# Fitting a nanobody to the RsbT antagonist protein RsbS

A surface that mixes oily and charged groups poses a chemical problem: a binder must cover the hydrocarbon without leaving polar atoms cut off from both water and hydrogen-bond partners. The site considered here, on the RsbT antagonist protein RsbS from Actinomycetes, is such a surface. Its strands, loops and helix place leucines beside serines and acidic side chains.

Target sequence: MAPVPVLALGDVLLVSLQGELHDGMAEQLQQDLSERIATAGVTGVVIDISGVEIVDSFLGRVLAEIASTARLLAARTVLAGMRPAVAITLVELGLTLPGLTTALDVDRALELLSQRGR

Starting nanobody: QVQLQESGGGLVQPGGSLRLSCAASGFTFSDSLMNWVRQAPGEGREWVSSIISSGSYTYYADSVKGRFTIARDNVKNTLYLLMDSLKSDDTAVYYCARYNGVKEMKGGNGFSWGQGTQVTVSS

Folding the sequences together gives this model.
Amino acid sequence: MAPVPVLALGDVLLVSLQGELHDGMAEQLQQDLSERIATAGVTGVVIDISGVEIVDSFLGRVLAEIASTARLLAARTVLAGMRPAVAITLVELGLTLPGLTTALDVDRALELLSQRGR
Amino acid sequence: QVQLQESGGGLVQPGGSLRLSCAASGFTFSDSLMNWVRQAPGEGREWVSSIISSGSYTYYADSVKGRFTIARDNVKNTLYLLMDSLKSDDTAVYYCARYNGVKEMKGGNGFSWGQGTQVTVSS
């Protein structure tokens, strides 16, 4: 069982990131998500990063790749619970996350994905 | 301390109905994503249904869609699962689960779990 839980809520995937995400865990997460999006008819992905205190360039690129893969497969990605320090770090890394939406928490993210046209 | 107490399980014939309840305390129930998860003998846990904090959106596994209904009462801090048209494949321990969003619970894997209630559908 991977240390990062991925829960399928119908056609939406919910991923809960814990505060101690290592390089190997991030790679496994990326592989798991890409596989599920490609095979399960997923239309949305919520990545709950409320437990993430520090993001490095590796994790930033993994998030961007997940969002890009989801978009290519017609699924939307919402980042939920982003802390201000994490947002600042993403800007400092120069990561543009096109097609990525943020939400205050998981509930808001799920509501957003349940509405057509978002 | 988070407490989740399931009830309402039992033995039922195929085609029958049951209503499960989960009494919640130790957290703000009305702000929490709530879930039902089941585990059949010798198998892994299977997600059954989820309901967002407001109750406005509900989600179901394909295996139960159209037969099960999830509901919540935010005044009574209680989660429900109405199970209709039960089949032998529905036999399992049913767990009420709260999504934590942060790694807070040992063995929880991002969720807080109740003790479960047994549902047995005899053929």

Numbering is sequential along each chain rather than by an antibody scheme, and residues belong to the binder unless marked as the target's. All structures and outcomes are computed rather than measured, with each effect drawn from a comparison of predicted interfaces. Each variant is built on the running best, and its swaps carry forward only if it improves on that design.

## 1. I52→E and Y99→F

I52, in CDR2, rests against target L110 and E111. Y99, in CDR3, contacts target L14 and V106 and hydrogen-bonds to target S16 and D48.

The predicted effect of the change is a far looser hold on the target. No reliable bound arrangement emerges. Placing a carboxylate near target E111 and removing the tyrosine hydroxyl are both plausible causes.

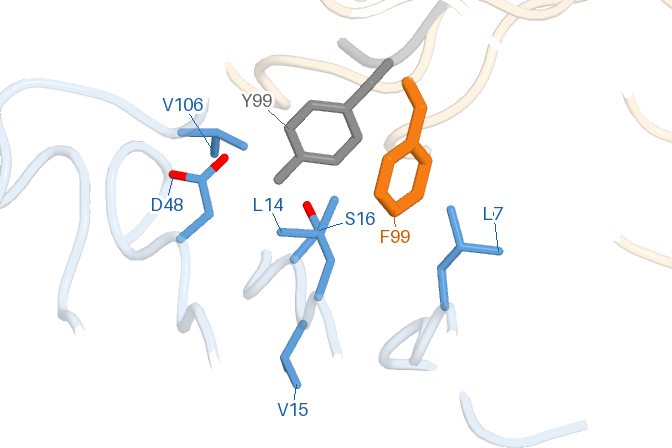
Y99→F is laid onto the earlier design's pose near target L14, S16, D48 and V106, with the old side chain gray, the new one orange and target residues blue. Each close-up shows one of several predicted models, with close polar atoms joined by dashes; the text counts only contacts that most of the models share.

## 2. Y57→V and G110→L

Y57, in CDR2, lies against E111 and S114 on the target helix, while G110, in CDR3, only grazes target Q18.

The computed effect on binding is favorable, and this variant becomes the running best. V57 keeps the contact with target S114, and binder L110 reaches target P5 and S16. Framework residue W47 loses target L7 and A8, and Y59 loses its hydrogen bond to target S114. The surface newly covered by leucine may outweigh these losses, although neither swap is tested alone.

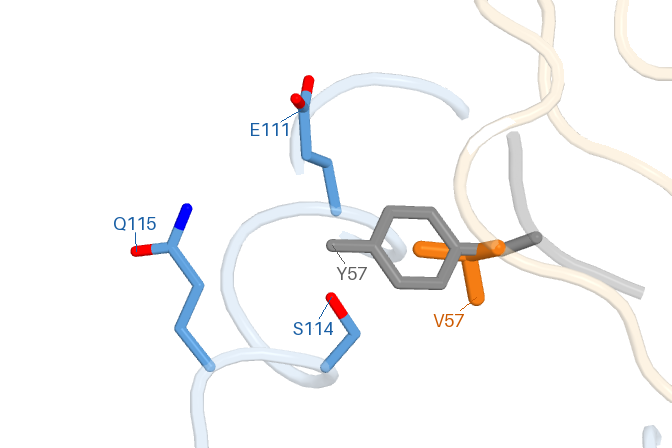
Y57→V is shown with target E111, S114 and Q115.

## 3. Y99→M and K103→G

Y99 hydrogen-bonds to S16 and D48 on the target's strands. Farther along CDR3, K103 touches target S50 and bonds to it through the backbone.

These swaps push predicted binding sharply downward. The nanobody can no longer be placed with confidence. Methionine cannot reproduce the hydroxyl's bonds, and glycine may make the loop too mobile.

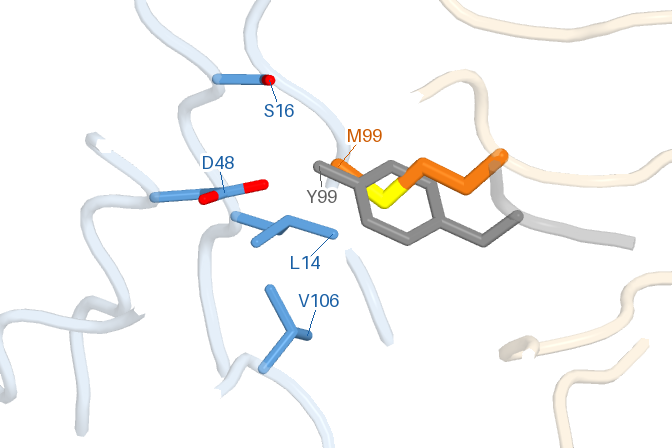
Y99→M is shown among target L14, S16, D48 and V106.

## 4. D31→E and Y99→D

D31, in CDR1, brushes target D107, while the Y99 ring leans on target L14 and V106.

Modeling suggests that this pair greatly loosens binding relative to the running best. The new contacts are uncertain. Aspartate at 99 is the likelier cause, since it removes the ring and would bring negative charge near target D48.

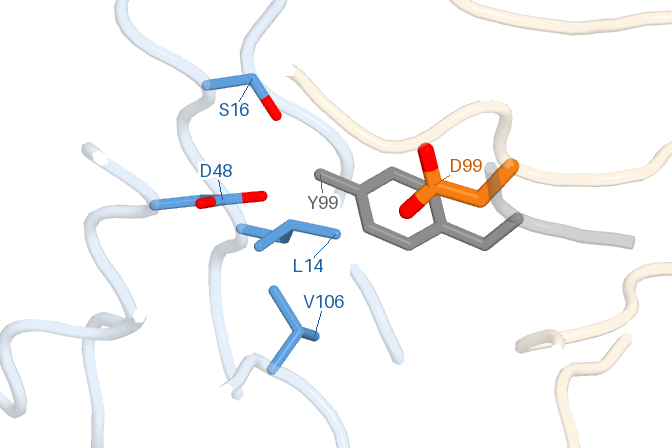
Y99→D appears beside target L14, S16, D48 and V106.

## 5. Y99→M and G101→L

Both swaps fall in CDR3, where Y99 bonds to target S16 and D48 and G101 sits just within reach of that same aspartate.

Introducing them lowers predicted affinity steeply, leaving no dependable model of the complex. Loss of the tyrosine may suffice to explain this, though leucine could also crowd the polar surface around target D48.

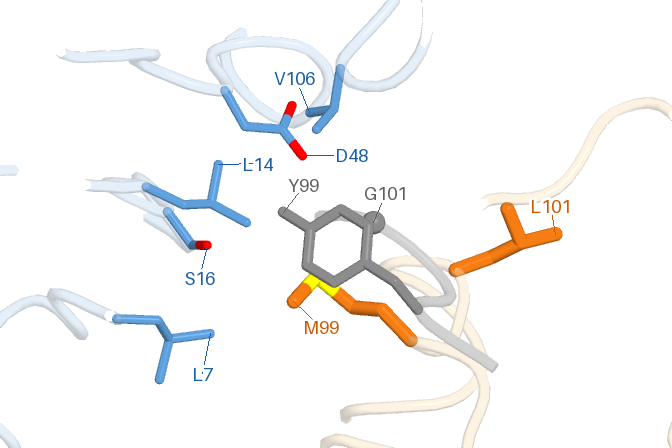
Y99→M and G101→L are laid onto the earlier design's pose near target L7, L14, S16, D48 and V106.

## 6. I52→F and V57→T

Both residues face the target helix, I52 at its L110 and E111, and V57 at its S114.

Carrying these swaps, the binder is expected to attach far less firmly. Its position on the target is unresolved. Threonine nearly matches valine in shape, which casts suspicion on the bulky phenylalanine, but added polarity at 57 may contribute.

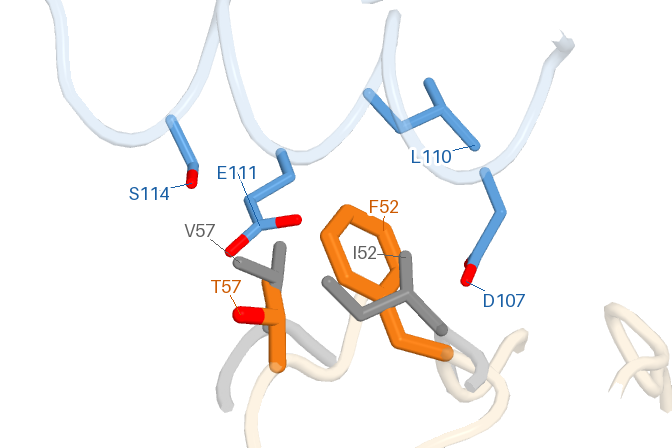
I52→F and V57→T are shown with target D107, L110, E111 and S114.

## 7. S32→A and V102→G

S32, in CDR1, has no lasting target contact. In the running best, V102 touches target S16, L17, Q18, D48 and G51, and makes a backbone hydrogen bond to that aspartate.

The change gives a tighter predicted hold, and both swaps carry forward. A32 still lacks a steady partner, G102 makes a backbone hydrogen bond to target S50, and binder L110 loses target S16. Glycine may let CDR3 adopt a less strained shape that is worth the lost packing, though an indirect effect of A32 remains possible.

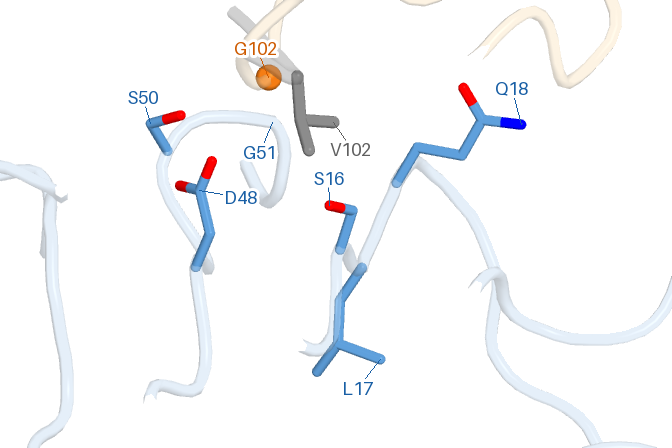
V102→G is shown with target S16, L17, Q18, D48, S50 and G51.

## 8. Y59→W and G101→D

Y59, in CDR2, covers a hydrophobic patch formed by target L9, V12 and L110. G101 skims target D48 and S50.

The predicted effect on binding is unfavorable. W59 retains target L9 and L110 but loses target V12, D101 remains a marginal contact, and Y99 loses its bond to target S16. The larger ring may fit poorly, or D101 may be repelled by target D48.

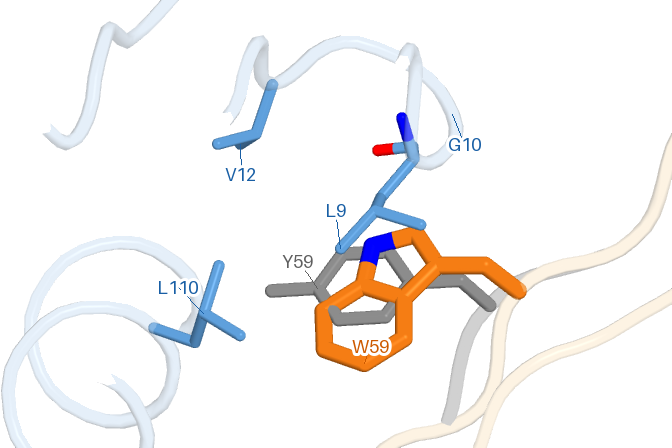
Y59→W is shown beside target L9, G10, V12 and L110.

## 9. S53→T and G102→F

S53, in CDR2, engages target D107 through backbone and side-chain hydrogen bonds. G102 has its backbone bond to target S50.

Together the swaps drive computed binding far downward, and no convincing complex forms. Phenylalanine may be too large for this part of CDR3, while threonine's extra methyl could disturb the bonds to target D107.

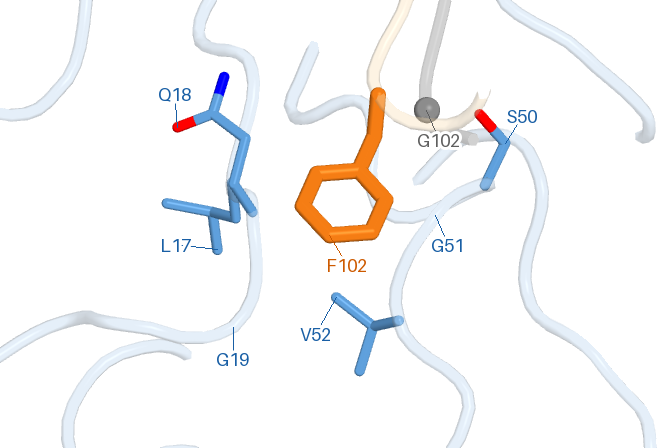
G102→F appears with target L17, Q18, S50 and G51.

## 10. Y59→W and L110→V

Y59 lies on target L9, V12 and L110. The binder's own L110 touches target P5.

The modeled complex suggests that this pair loosens binding. W59 again loses target V12, although V110 keeps target P5 and both V110 and Y99 gain target L7. Two setbacks with different partner swaps suggest that tryptophan suits position 59 poorly.

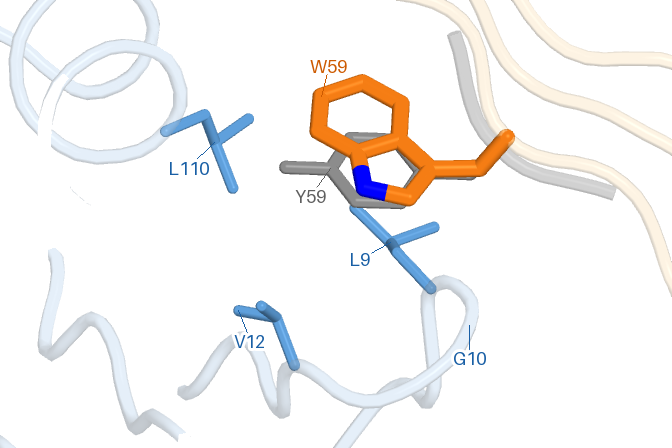
Y59→W is drawn with target L9, G10, V12 and L110.

## 11. L33→H and Y59→E

L33, in CDR1, meets target L110, which Y59 also covers along with target L9 and V12.

Introducing these swaps greatly lowers the expected affinity. The modeled contacts are too uncertain to interpret. Both swaps would put polar groups against hydrocarbon, probably costing them hydration without supplying a bonding partner.

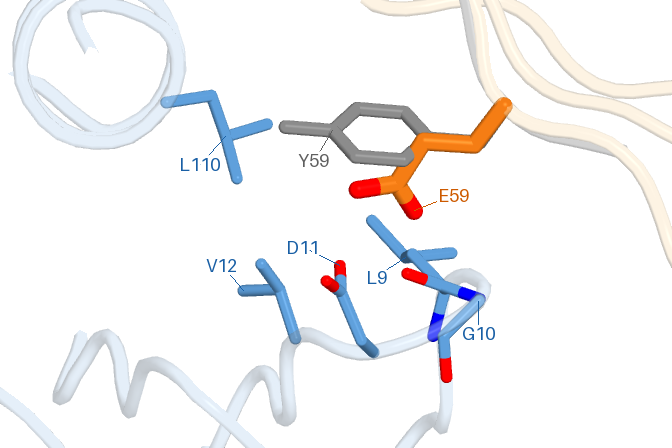
Y59→E is laid onto the earlier design's pose near target L9, D11, V12 and L110.

## 12. Y59→I and G101→S

Y59 spans target L9, V12 and L110, while G101 lightly touches target D48 and S50.

With these swaps, the binder is predicted to attach more firmly, and the variant becomes the running best. I59 contacts only target L9, and S101 remains peripheral. Nearby, S56 gains a hydrogen bond to target E111, and V57 takes over from I52 in touching that glutamate. A compact hydrophobe at 59 may let CDR2 settle better against the helix, though S101 could share the credit.

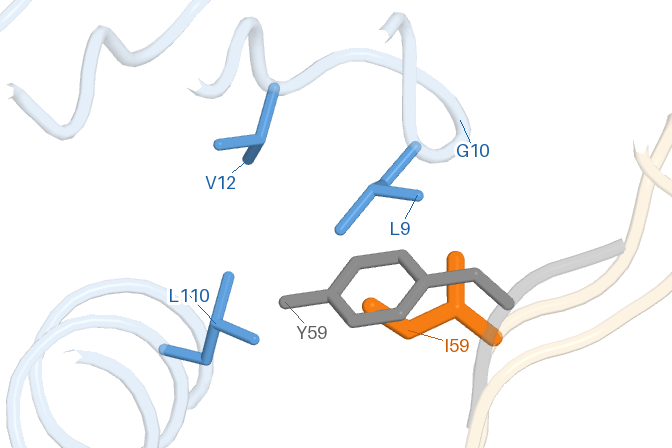
Y59→I is shown with target L9, G10, V12 and L110.

## 13. A32→N and V57→Y

A32 now grazes target D107, and V57 rests on target E111 and S114.

The change leaves a looser predicted hold. N32 stays at the margin, Y57 contacts target L110 and S114, and I52 regains target E111. As in variant 2, the design with valine at 57 fares better, perhaps because a short side chain fits more closely against the helix. Both comparisons, however, include a second swap.

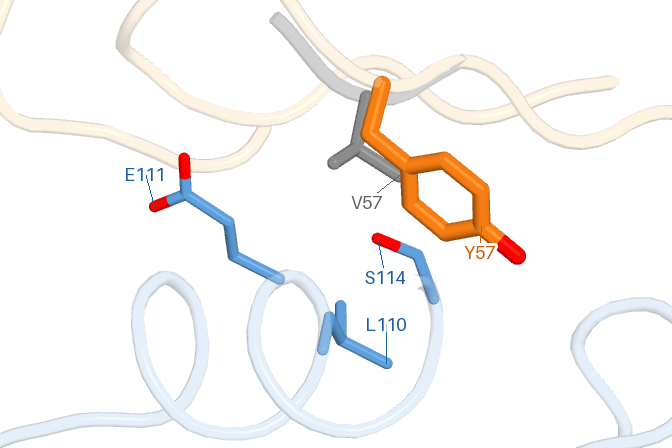
V57→Y appears beside target L110, E111 and S114.

## 14. L33→Y and S54→Q

L33 sits against target L110, and S54, in CDR2, just reaches target R108.

The computed effect on binding is unfavorable. Y33 touches both target V106 and L110, and Q54 remains peripheral. However, S56 loses its bond to target E111, and I59 leaves target L9. The larger ring may gain its contact by displacing CDR2.

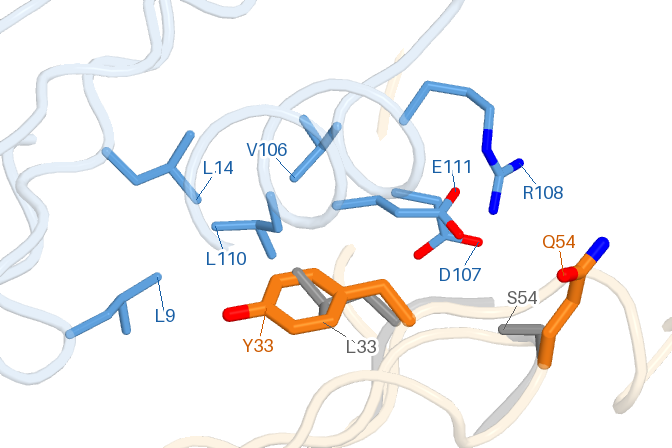
L33→Y and S54→Q are shown with target L9, V106, R108, L110 and E111.

## 15. S53→I and Y99→R

S53 hydrogen-bonds to target D107. Y99 bonds to target D48 and lies against target L14 and V106.

These swaps send predicted binding steeply downward, with no trustworthy placement of the binder. Arginine could in principle pair with target D48, but it probably replaces the ring's packing poorly. Isoleucine also removes the hydroxyl at 53, so either swap could be responsible.

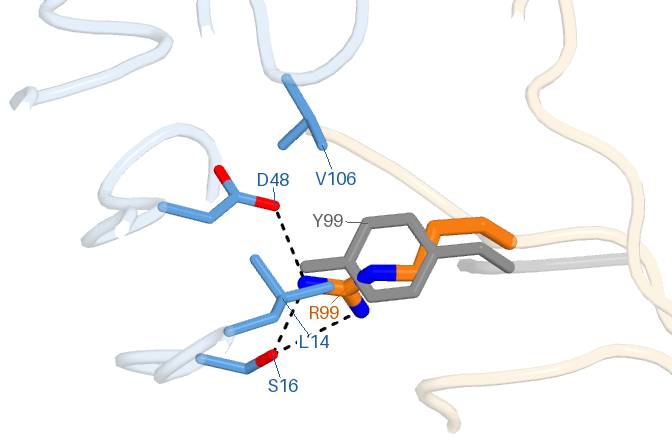
Y99→R is shown among target L14, S16, D48 and V106.

## 16. D31→E and G108→F

Both residues make only glancing contacts, D31 with target D107 and G108, in CDR3, with target Q18.

The modeled complex suggests essentially unchanged binding, so the running best stays. E31 remains marginal, while F108 reaches target A2 and P5. Contacts so near the target's N-terminus may be worth little if that segment is mobile.

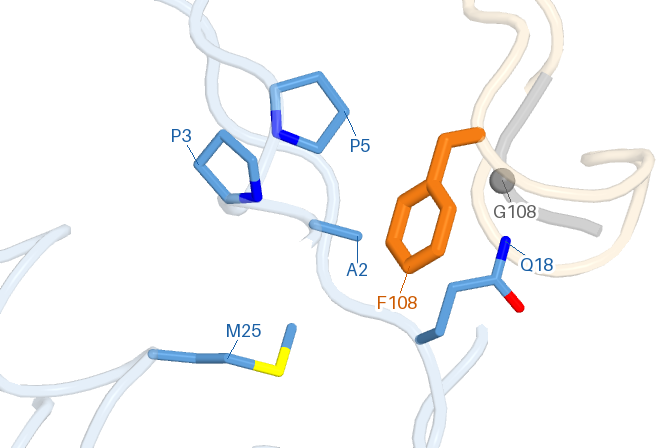
G108→F is drawn with target A2, P3, P5 and Q18.

## 17. M105→T and F111→W

In CDR3, M105 lies against target Q18 and F111 against target L7.

Introducing these swaps keeps predicted affinity about level, and neither is retained. T105 nearly loses target Q18, while W111 keeps target L7. I52 regains target E111, and K103 touches target S50 and forms a backbone bond to it. The gains and losses may cancel.

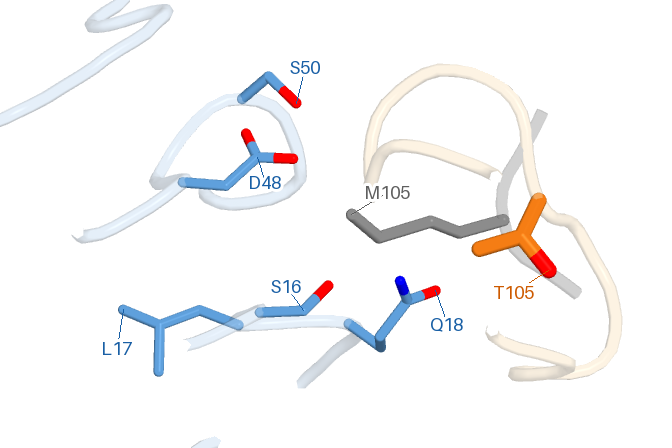
M105→T is shown with target S16, Q18, D48 and S50.

## 18. S53→K and S56→T

Both serines hydrogen-bond to acids on the target helix, S53 to its D107 and S56 to its E111.

Carrying these swaps, the binder is expected to attach about as firmly, so the running best is unchanged. K53 keeps the backbone bond to target D107, lies against that residue and forms a salt bridge with target D105. I59 gains target L110, but T56 no longer bonds to target E111. The new interactions may simply offset the lost serine bonds.

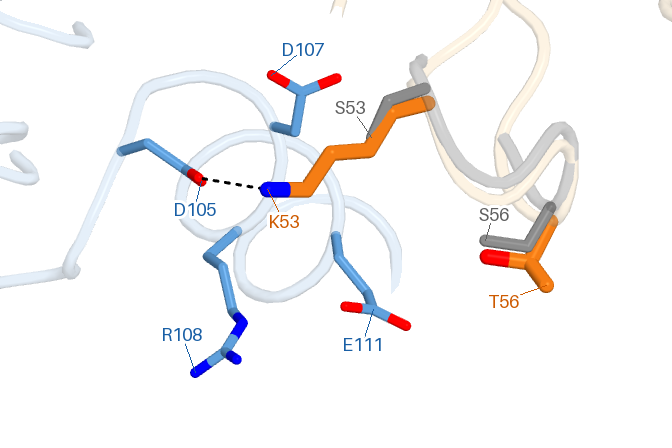
S53→K and S56→T appear with target D105, D107, R108 and E111.

## What RsbS wants from a binder

The best design overall is variant 12, which carries S32→A, Y57→V, Y59→I, G101→S, V102→G and G110→L. Its interface is modeled with confidence, and it is predicted to bind far better than the start.

Final sequence: QVQLQESGGGLVQPGGSLRLSCAASGFTFSDALMNWVRQAPGEGREWVSSIISSGSVTIYADSVKGRFTIARDNVKNTLYLLMDSLKSDDTAVYYCARYNSGKEMKGGNLFSWGQGTQVTVSS

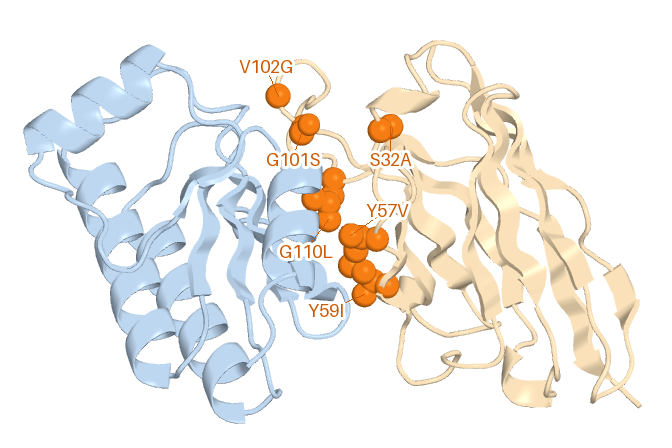
The whole final complex is shown with the target pale blue, the binder pale orange and the side chains that differ from the start as orange spheres.

Because the swaps come in pairs, preferences at single positions are inferences. On the target's strands, the predictions favor tyrosine at 99, whose ring covers target L14 and V106 while its hydroxyl bonds to target D48. They also favor hydrophobic cover for the target's leucines: binder L110 and F111 on target L7, W47 and I59 on target L9, and L33 and I52 on target L110.

Along the helix, the predictions favor compact aliphatic side chains at 33, 52, 57 and 59, with polar partners for the acids. S53 and S56 serve target D107 and E111, although lysine and threonine together do about as well. In CDR3, they favor small residues at 101 and 102, where glycine makes a backbone bond to target S50.

The predictions disfavor replacing Y99, placing polar or charged groups against the leucine patch, and putting bulky rings at 33, 52, 57, 59 or 102. Extra contacts at the rim bring no clear predicted gain, so a close fit appears to matter more here than a larger footprint.